# Reading a nanobody interface with a bacterial integron gene cassette protein

The starting design is a 117-residue nanobody (VHH) that lies across several strands and adjoining loops of its target, a bacterial integron gene cassette protein, using all three CDRs and part of its framework.

Target sequence: MSSHLALIERSNGKDLKRVEVQLTFTESSPGRHHWRGEFLSPSAAGILPNERLSLTLATGEKGTIRVRETHFNSRTPDATLIHFTGMGPLA

Starting design: EVQLVESGGGLVQPGRSLTLSCAASGSLDDDAVYGWYRQAPGKQRELVAAISGGMIEYADSVKGRFTISRDNAKNSIYLQMNSLRPEDTALYYCARLQFDGGGKKYWGQGTQVTVSS

Co-folded model of the target and the binder:
């Protein structure tokens, strides 16, 4: 798991967010690569499970992510933890 | 839109320090990602450091030696380079990250940093 500065954007080009994402890359077999990650979102952004989002890293690499889970913690009500999987390559 | 111009490069001895400056023609965007990138002869351009608001990322090769900062009042982004090594020799660029991938990126002329005894 590694920390990256990223920009997150909805498919309509709105709700642009700069976030710190934690990324994990795994190789289940030669040539089969998977990536997933997590980031904290303002709870008011209303990011939902199954939502597709665009991710752009500071390196210029870009990918599409699918939200898998969202975790709200009442002790930190302003922030929601977003878990996602990568859809296709990050390149 | 906003233009970014690099300055502050030069020839320095190993172990010395140098500060690069990136001047913007207008206000910096708090929601944008700005970065310093470098390209050595025969190598691909690489990220050195990036800043967006209060969030910062460094390449592993420069962690603990380089510091990126921004000064909104001066519309400027800085790279403080300490403990310079010959492998830091490169042309250094300042740039703003673009979202859509189809937007035009212009890598200006950059500012040369040469670390040699």
């Amino acid at each position: 798991m590694s920390s990256h500065l990223a920009l997150i954007e909805r498919s309509n080009g709105k709700d642009l967010k700069r976030v710190e994402v934690q990324l994990t890359f795994t190789e289940s077999s030669p040539g089969r690569h998977h990536w997933r990650g997590e980031f904290l979102s303002p709870s008011a952004a209303g990011i939902l499970p199954n939502e597709r989002l665009s991710l752009t890293l500071a390196t210029g690499e870009k990918g599409t992510i699918r939200v898998r889970e969202t975790h709200f913690n009442s002790r930190t009500p302003d922030a929601t933890l977003i878990h996602f999987t990568g859809m296709g390559p990050l390149a | 839109e906003v233009q970014l111009v690099e300055s502050g490069g030069g020839l320095v001895q190993p172990g010395r320090s140098l500060t690069l400056s990136c001047a913007a023609s207008g206000s910096l965007d708090d929601d944008a990602v700005y970065g310093w990138y470098r390209q050595a002869p025969g190598k691909q351009r690489e990220l050195v450091a990036a800043i967006s608001g209060g969030m910062i990322e460094y390449a592993d090769s420069v962690k603990g030696r380089f510091t990126i900062s921004r000064d909104n009042a001066k519309n400027s982004i800085y790279l403080q380079m300490n403990s310079l090594r010959p492998e830091d020799t490169a042309l250094y660029y300042c740039a703003r990250l673009q979202f859509d991938g189809g937007g035009k990126k212009y890598w200006g002329q950059g500012t040369q940093v040469t670390v040699s005894s």

Every structure and binding change here comes from a computational prediction, with nothing measured at the bench. Numbering is sequential along each chain and follows no antibody scheme.

In CDR1, Asp30 makes a backbone hydrogen bond to target Arg18, Asp31 forms a salt bridge with it, and Val33 rests on target Leu5 and Leu7. In CDR2, Ser52 hydrogen-bonds to the same arginine, while Met55 and Glu57 sit beside target Leu5. Framework residues Tyr37 and Leu47 meet the target loop around Ala58, and CDR3 brings Leu97 and Phe99 against target Leu7.

Each candidate mutates the baseline, meaning the best binder so far, and is compared with it.

## 1. p.Glu57Gln and p.Phe99Val

Binder Glu57 lies against target His4 and hydrogen-bonds to the backbone of target Leu5, while binder Phe99 covers target Leu7, Glu9 and Leu16. Predicted affinity after these mutations stands below that of the baseline, so both are dropped.

The model cannot place this candidate reliably. Valine covers less surface and glutamine lacks the charge, but either could be responsible.

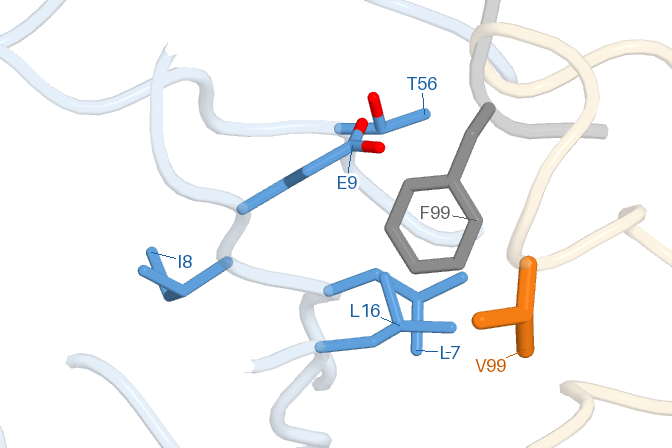
p.Phe99Val with the variant laid onto the earlier pose, showing the old side chain in gray, the new one in orange, and target Leu7, Ile8, Glu9, Leu16 and Thr56 in blue. Dashes in these pictures mark polar contacts in a single prediction; the text counts only contacts that most of the models share.

## 2. p.Met55Trp

Met55 in CDR2 stretches over target Leu5, Arg18, Val19 and Glu20. With tryptophan there, the modelled association seems to deteriorate, and methionine stays.

No dependable pose emerges. A rigid indole may be unable to follow a surface that a flexible methionine can.

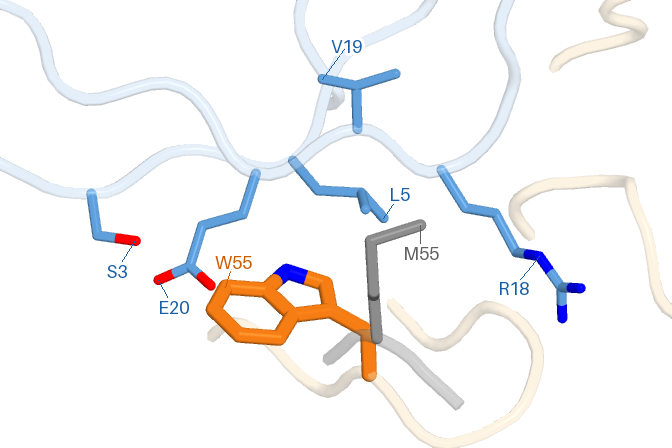
p.Met55Trp beside target Leu5, Arg18, Val19 and Glu20.

## 3. p.Gly53Glu and p.Lys105Phe

Gly53 in CDR2 only grazes target Arg18, as Lys105 in CDR3 does target Gly60. This variant of the baseline is predicted to be a stronger binder, and both mutations carry forward.

Phe105 settles onto target Gly60, plausibly because glycine leaves its backbone exposed to a flat ring, while Glu53 still hardly reaches the arginine. Binder Gly102 and Gly103 gain backbone hydrogen bonds to target Glu9 and Lys62, respectively. Meanwhile, Ser52 loses its bond to target Arg18 and Phe99 leaves target Leu16. This pair alone cannot assign the credit.

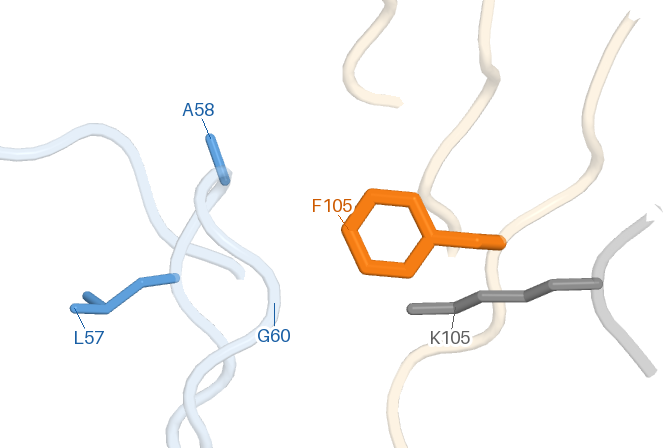
p.Lys105Phe near target Leu57, Ala58 and Gly60, with the old binder laid onto the new pose.

## 4. p.Phe105Pro

The binder's new Phe105 rests on target Gly60. The prediction classifies the proline mutant as affinity-reducing, so phenylalanine remains.

Its placement is uncertain. Proline removes the aromatic face and restricts the backbone, and either effect could unsettle the end of CDR3.

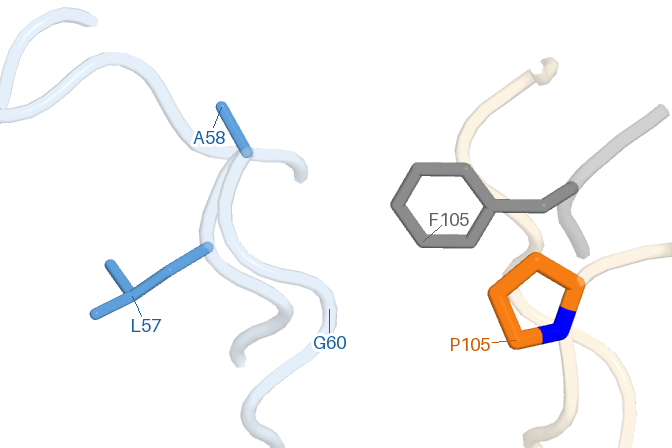
p.Phe105Pro beside target Leu57, Ala58 and Gly60.

## 5. p.Val33Trp

In this baseline, Val33 of CDR1 makes only glancing contact with target Leu5, Leu7 and Ala58. Computed affinity after p.Val33Trp falls below the baseline's, and valine is kept.

Tryptophan does press against target Leu5 and Ala6, so added contact is not sufficient. Its bulk may hold neighbouring binder residues away from their partners.

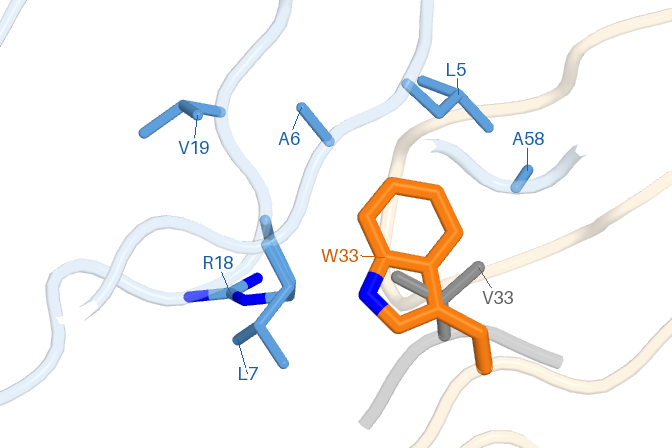
p.Val33Trp among target Leu5, Ala6, Leu7 and Ala58.

## 6. p.Leu97Tyr

Leu97 in CDR3 sits against target Leu7 and Thr56, both on strands. With tyrosine, the predicted association seems to deteriorate sharply, and the baseline stands.

The model settles on no trustworthy arrangement. The likely trouble is a longer, hydroxyl-tipped ring in a space suited to a compact aliphatic group.

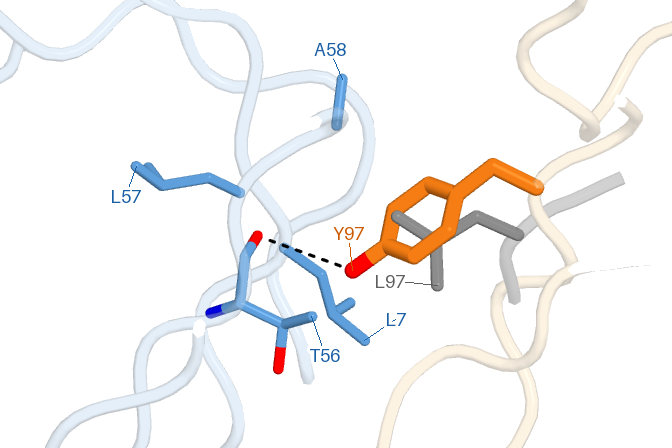
p.Leu97Tyr facing target Leu7, Thr56, Leu57 and Ala58.

## 7. p.Ala50Phe

Ala50 in CDR2 just brushes target Leu5 and Ala58. The phenylalanine variant is predicted to be a much weaker binder than the baseline and is set aside.

There is no reliable pose to inspect. Light contact need not mean spare room, and a ring here may collide with the target or with neighbouring binder side chains.

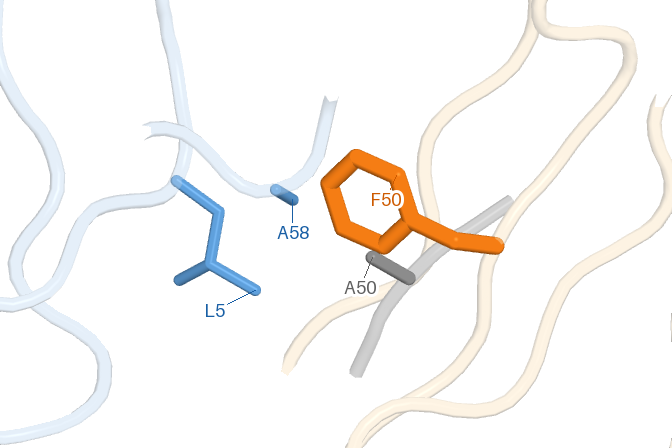
p.Ala50Phe near target Leu5 and Ala58.

## 8. p.Leu97Ile and p.Phe99Trp

Binder Leu97 contacts target Leu7 and Thr56, and binder Phe99 currently leans on target Glu9 and Lys17. This double mutant is classed as affinity-reducing in the model, and neither mutation is retained.

Its contacts cannot be read with confidence. Branching closer to the backbone at 97 or a larger ring at 99 could each disturb the fit of CDR3.

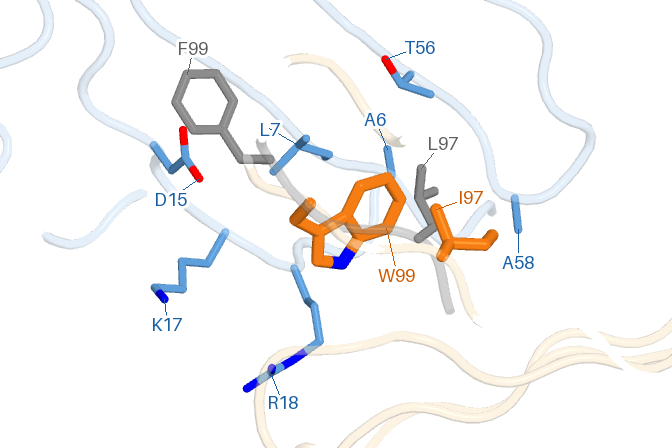
p.Leu97Ile and p.Phe99Trp with target Leu7, Asp15, Lys17 and Thr56.

## 9. p.Val33Ile and p.Met55Leu

Binder Val33 skims target Leu5, Leu7 and Ala58, while binder Met55 lies on target Leu5, Val19 and Glu20. Predicted affinity after the pair stands above that of the baseline, which this candidate replaces.

Ile33 nestles against target Leu5, Ala6 and Leu7, and Leu55 confines itself to target Leu5. Binder Ser52 regains its hydrogen bond to target Arg18, while Gly102 loses its backbone bonds to target Glu9 and Lys62. A closer aliphatic fit along this hydrophobic strand is a reasonable explanation, though neither mutation is tested alone.

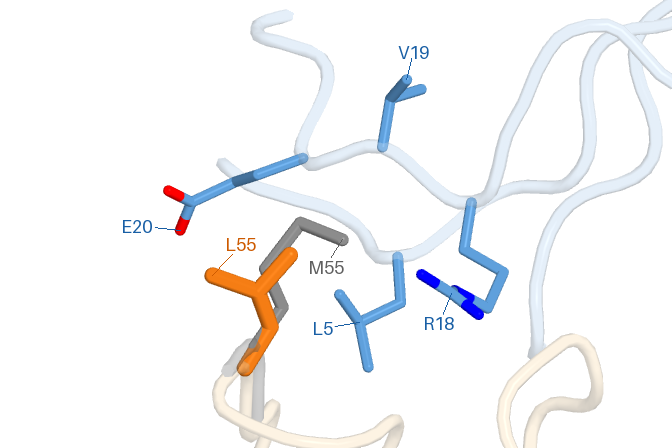
p.Met55Leu beside target Leu5, Arg18, Val19 and Glu20.

## 10. p.Asp31Glu

Asp31 in CDR1 is now only marginally in contact with target Leu7 and Arg18. With glutamate, the modelled association seems to hold, and the baseline keeps aspartate.

Glu31 grazes target Leu7, Leu16 and Arg18. The charge is preserved, and the extra reach apparently finds no firm partner.

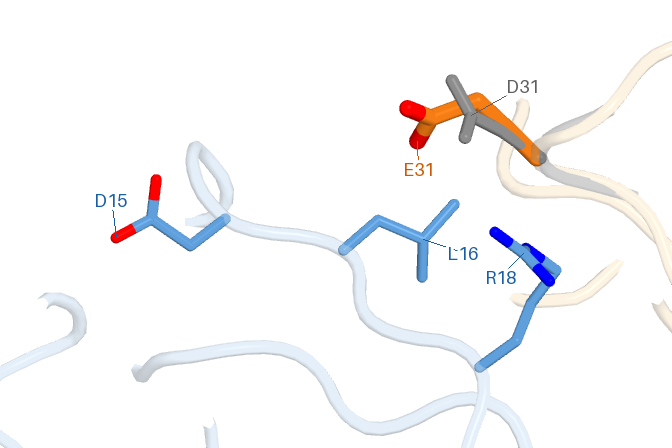
p.Asp31Glu near target Asp15, Leu16 and Arg18.

## 11. p.Asp30Glu

Binder Asp30 makes a backbone hydrogen bond to target Arg18. The glutamate variant is expected to bind about as well as the baseline and is not adopted.

That bond survives, as suits an interaction largely independent of side-chain length. Binder Asp31 gains contact with target Lys17 while Ser52 loses its bond to target Arg18, changes that may offset each other.

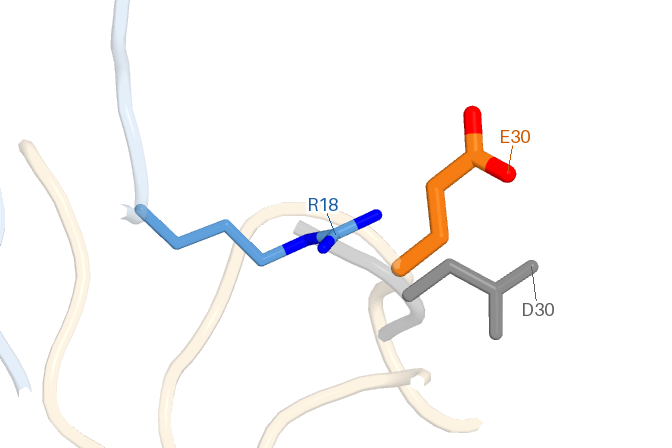
p.Asp30Glu beside target Arg18.

## 12. p.Leu97Tyr and p.Phe99Tyr

In CDR3, Leu97 meets target Leu7 and Thr56, and Phe99 rests on target Glu9. The computed classification for this mutant is strongly affinity-reducing, so the baseline is unchanged.

The pose is unresolved. Tyrosine at 97 causes a large predicted loss by itself in candidate 6 and could explain this one, leaving the effect of Tyr99 unknown.

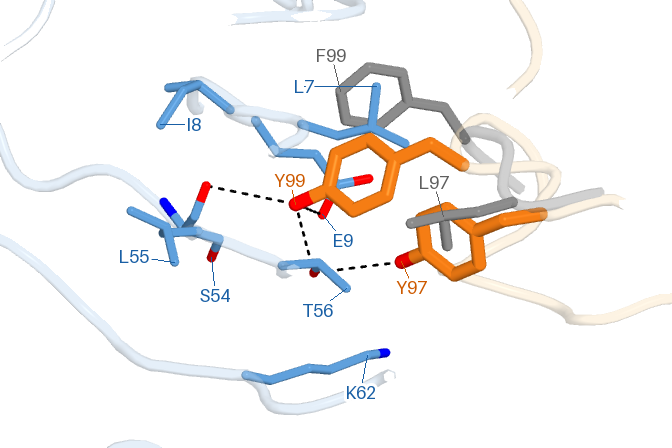
p.Leu97Tyr and p.Phe99Tyr with target Leu7, Glu9, Thr56 and Lys62.

## 13. p.Ser52Phe and p.Glu53Asp

Both CDR2 residues engage target Arg18, Ser52 through a hydrogen bond and Glu53 now through a salt bridge. Predicted affinity after the mutations is roughly level with that of the baseline, which stays.

Phe52 lies against the arginine, and Asp53 has no lasting target contact. The backbone bond to target Arg18 passes from binder Asp30 to Asp31, which also rests against it. The new packing may compensate for the lost polar interactions.

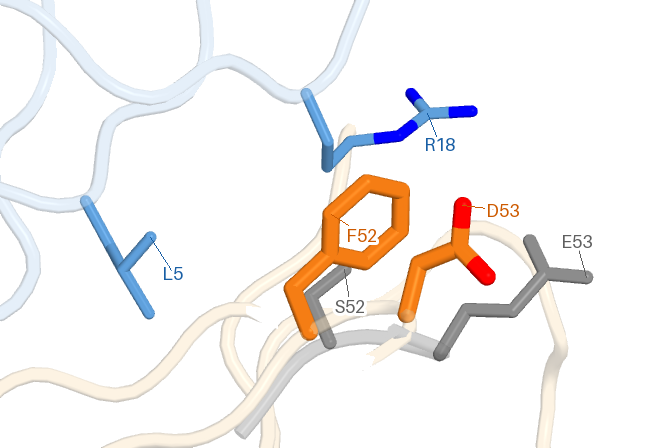
p.Ser52Phe and p.Glu53Asp near target Leu5 and Arg18.

## 14. p.Gly103Ala

Gly103 in CDR3 forms a backbone hydrogen bond to target Lys62. With alanine, the computed association seems to improve, and the mutation joins the baseline.

Ala103 keeps the bond and adds contact with target Thr56. Its methyl group probably fills a small gap, and it may also make this glycine-rich loop less floppy.

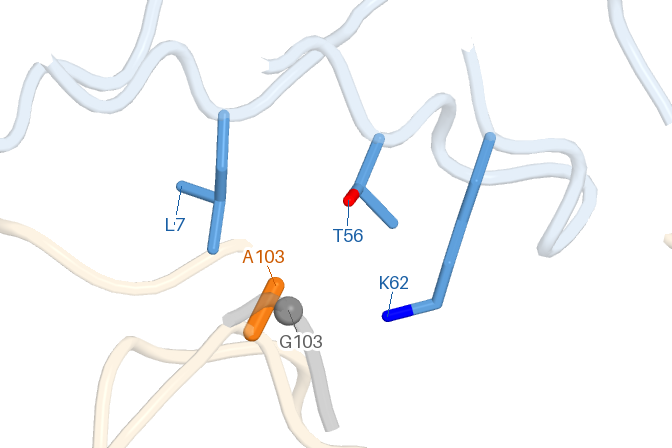
p.Gly103Ala beside target Leu7, Thr56 and Lys62.

## 15. p.Phe99Leu and p.Ala103Gly

Binder Phe99 contacts target Glu9, while binder Ala103 touches target Thr56 and bonds to target Lys62. This variant is modelled as a weaker binder than the baseline, and both mutations are discarded.

Leu99 meets target Leu7 and Leu16. Gly103 only skims target Glu9, Thr56 and Lys62, and binder Gly102 takes over the backbone bond to that lysine. Undoing candidate 14 probably contributes, but the leucine's share cannot be separated.

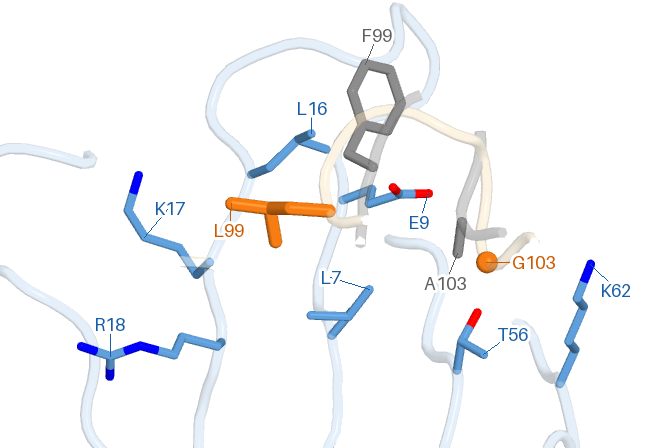
p.Phe99Leu and p.Ala103Gly with target Leu7, Glu9, Leu16, Thr56 and Lys62.

## 16. p.Glu53Gly

Binder Glu53 forms a salt bridge with target Arg18, and this mutation restores the starting glycine. The prediction classifies the mutant as affinity-enhancing, making it the new baseline.

Gly53 scarcely reaches the arginine, so the contacts do not explain the gain. Glycine may suit the CDR2 turn, and exposed salt bridges often contribute little. The result also suggests that Phe105 drives the gain in candidate 3, although the background differs.

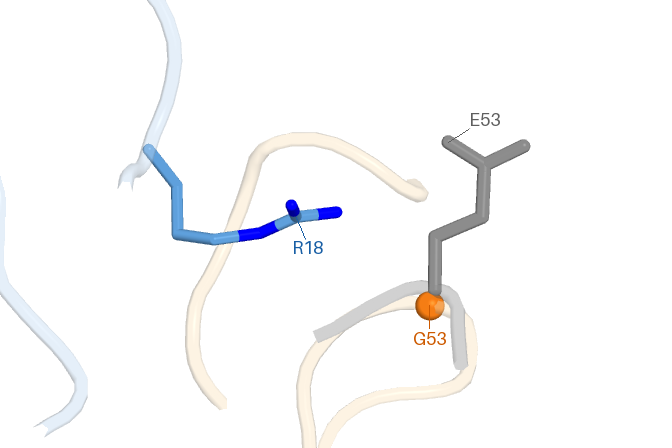
p.Glu53Gly beside target Arg18.

## 17. p.Phe99His

Binder Phe99 now spreads across target Leu7, Ile8, Glu9, Asp15 and Leu16. Modelled affinity after p.Phe99His stands above the baseline's, and histidine carries forward.

His99 still lies against target Leu7, Glu9 and Asp15, and it hydrogen-bonds to target Glu9 and the backbone of target Leu16. Imidazole seems to suit this partly acidic patch because it combines a flat face with polar nitrogens.

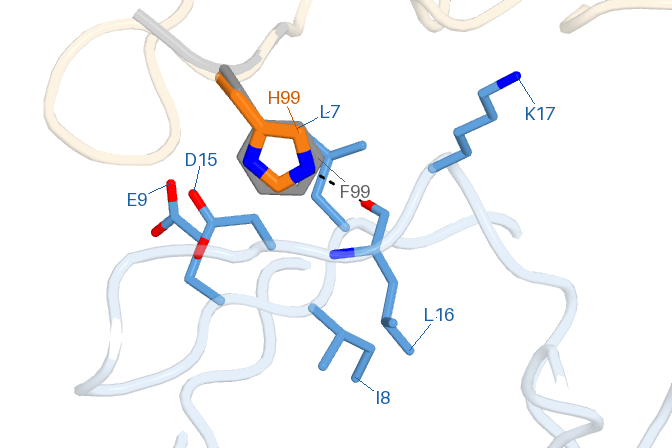
p.Phe99His among target Leu7, Glu9, Asp15 and Leu16.

## 18. p.Ile56Thr and p.His99Phe

Ile56 in CDR2 has no persistent target contact, whereas His99 combines ring packing with hydrogen bonds to target Glu9 and Leu16. With both mutations, the predicted association seems to deteriorate, and neither is kept.

Thr56 brushes target Leu5. Phe99 returns to its broad footprint without the hydrogen bonds. Given candidate 17, their loss is the likely cause, though threonine may contribute.

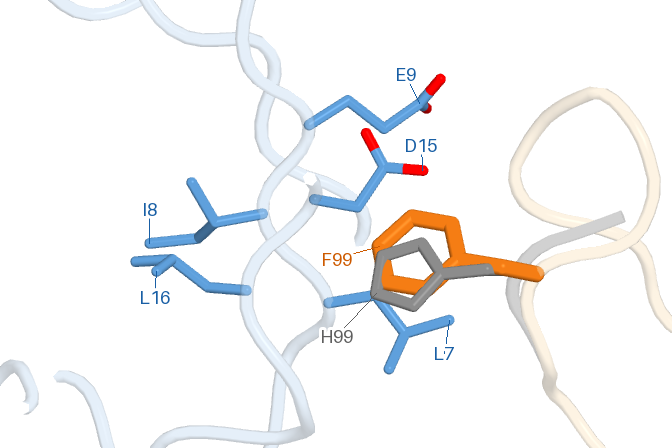
p.His99Phe among target Leu7, Ile8, Glu9, Asp15 and Leu16.

## 19. p.Gln98Asp and p.His99Thr

In CDR3, Gln98 lightly touches target Leu7, and His99 engages target Leu7, Glu9, Asp15 and Leu16. This variant is predicted to be a far weaker binder, so the baseline remains.

Asp98 forms a salt bridge with target Lys17, while Thr99 touches that lysine and hydrogen-bonds to target Asp15. Binder Asp31 switches its salt bridge from target Lys17 to Arg18, and binder Leu55 gains contact with target Glu20. However, binder Ala103 loses its contact with target Leu7 and its bond to target Lys62. Together, the mutations may draw CDR3 toward the target loop at the expense of its hold on the strands.

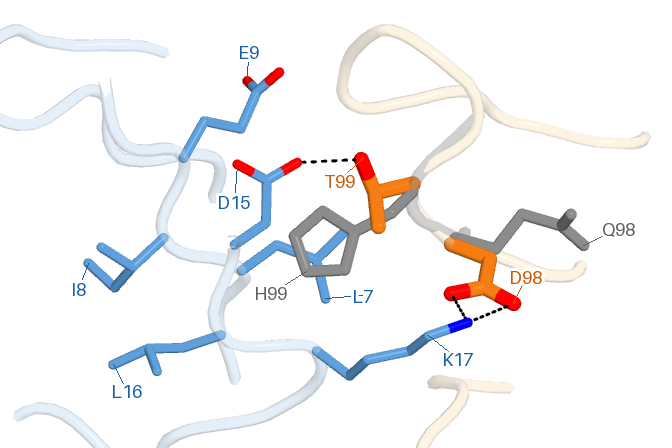
p.Gln98Asp and p.His99Thr with target Leu7, Glu9, Asp15 and Lys17.

## The resulting design

The overall best is candidate 17, whose predicted binding is far better than that of the start and whose interface is modelled with confidence. It carries p.Val33Ile, p.Met55Leu, p.Phe99His, p.Gly103Ala and p.Lys105Phe.

Final design: EVQLVESGGGLVQPGRSLTLSCAASGSLDDDAIYGWYRQAPGKQRELVAAISGGLIEYADSVKGRFTISRDNAKNSIYLQMNSLRPEDTALYYCARLQHDGGAKFYWGQGTQVTVSS

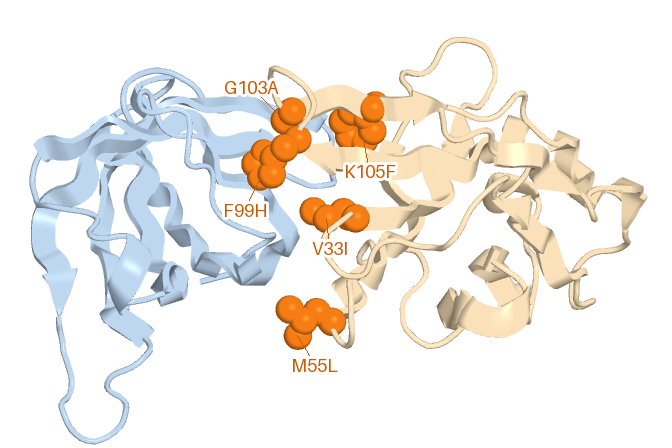
The whole final complex, with the target in pale blue, the binder in pale orange, and side chains that differ from the start as orange spheres.

## What this target wants from a binder

The predictions favor medium-sized aliphatic side chains over the target's Leu5 to Leu7 strand: binder Ile33 and Leu55, supported as a pair, and Leu97, which also reaches target Thr56. Elsewhere in CDR3, they favor a hydrogen-bonding histidine ring at 99 for target Glu9 and the Leu16 backbone, a small alanine at 103 beside target Thr56 and Lys62, and phenylalanine at 105 over target Gly60.

Around this core, binder Asp30, Asp31 and Ser52 engage target Lys17 and Arg18. That edge appears tolerant, accepting either acid at binder position 30 or 31, and glycine at 53 fares better than a salt-bridging glutamate. Binder Tyr37 and Leu47 hold the target's Ala58 loop, and binder Glu57 holds target His4 and Leu5, though no candidate isolates their contributions.

The predictions disfavor the bulky aromatics tried at binder positions 33 and 55, and especially those at 50 and 97. They also argue against proline at 105, and against CDR3 mutations that gain polar contacts on the target's loop while giving up the fit along its strands.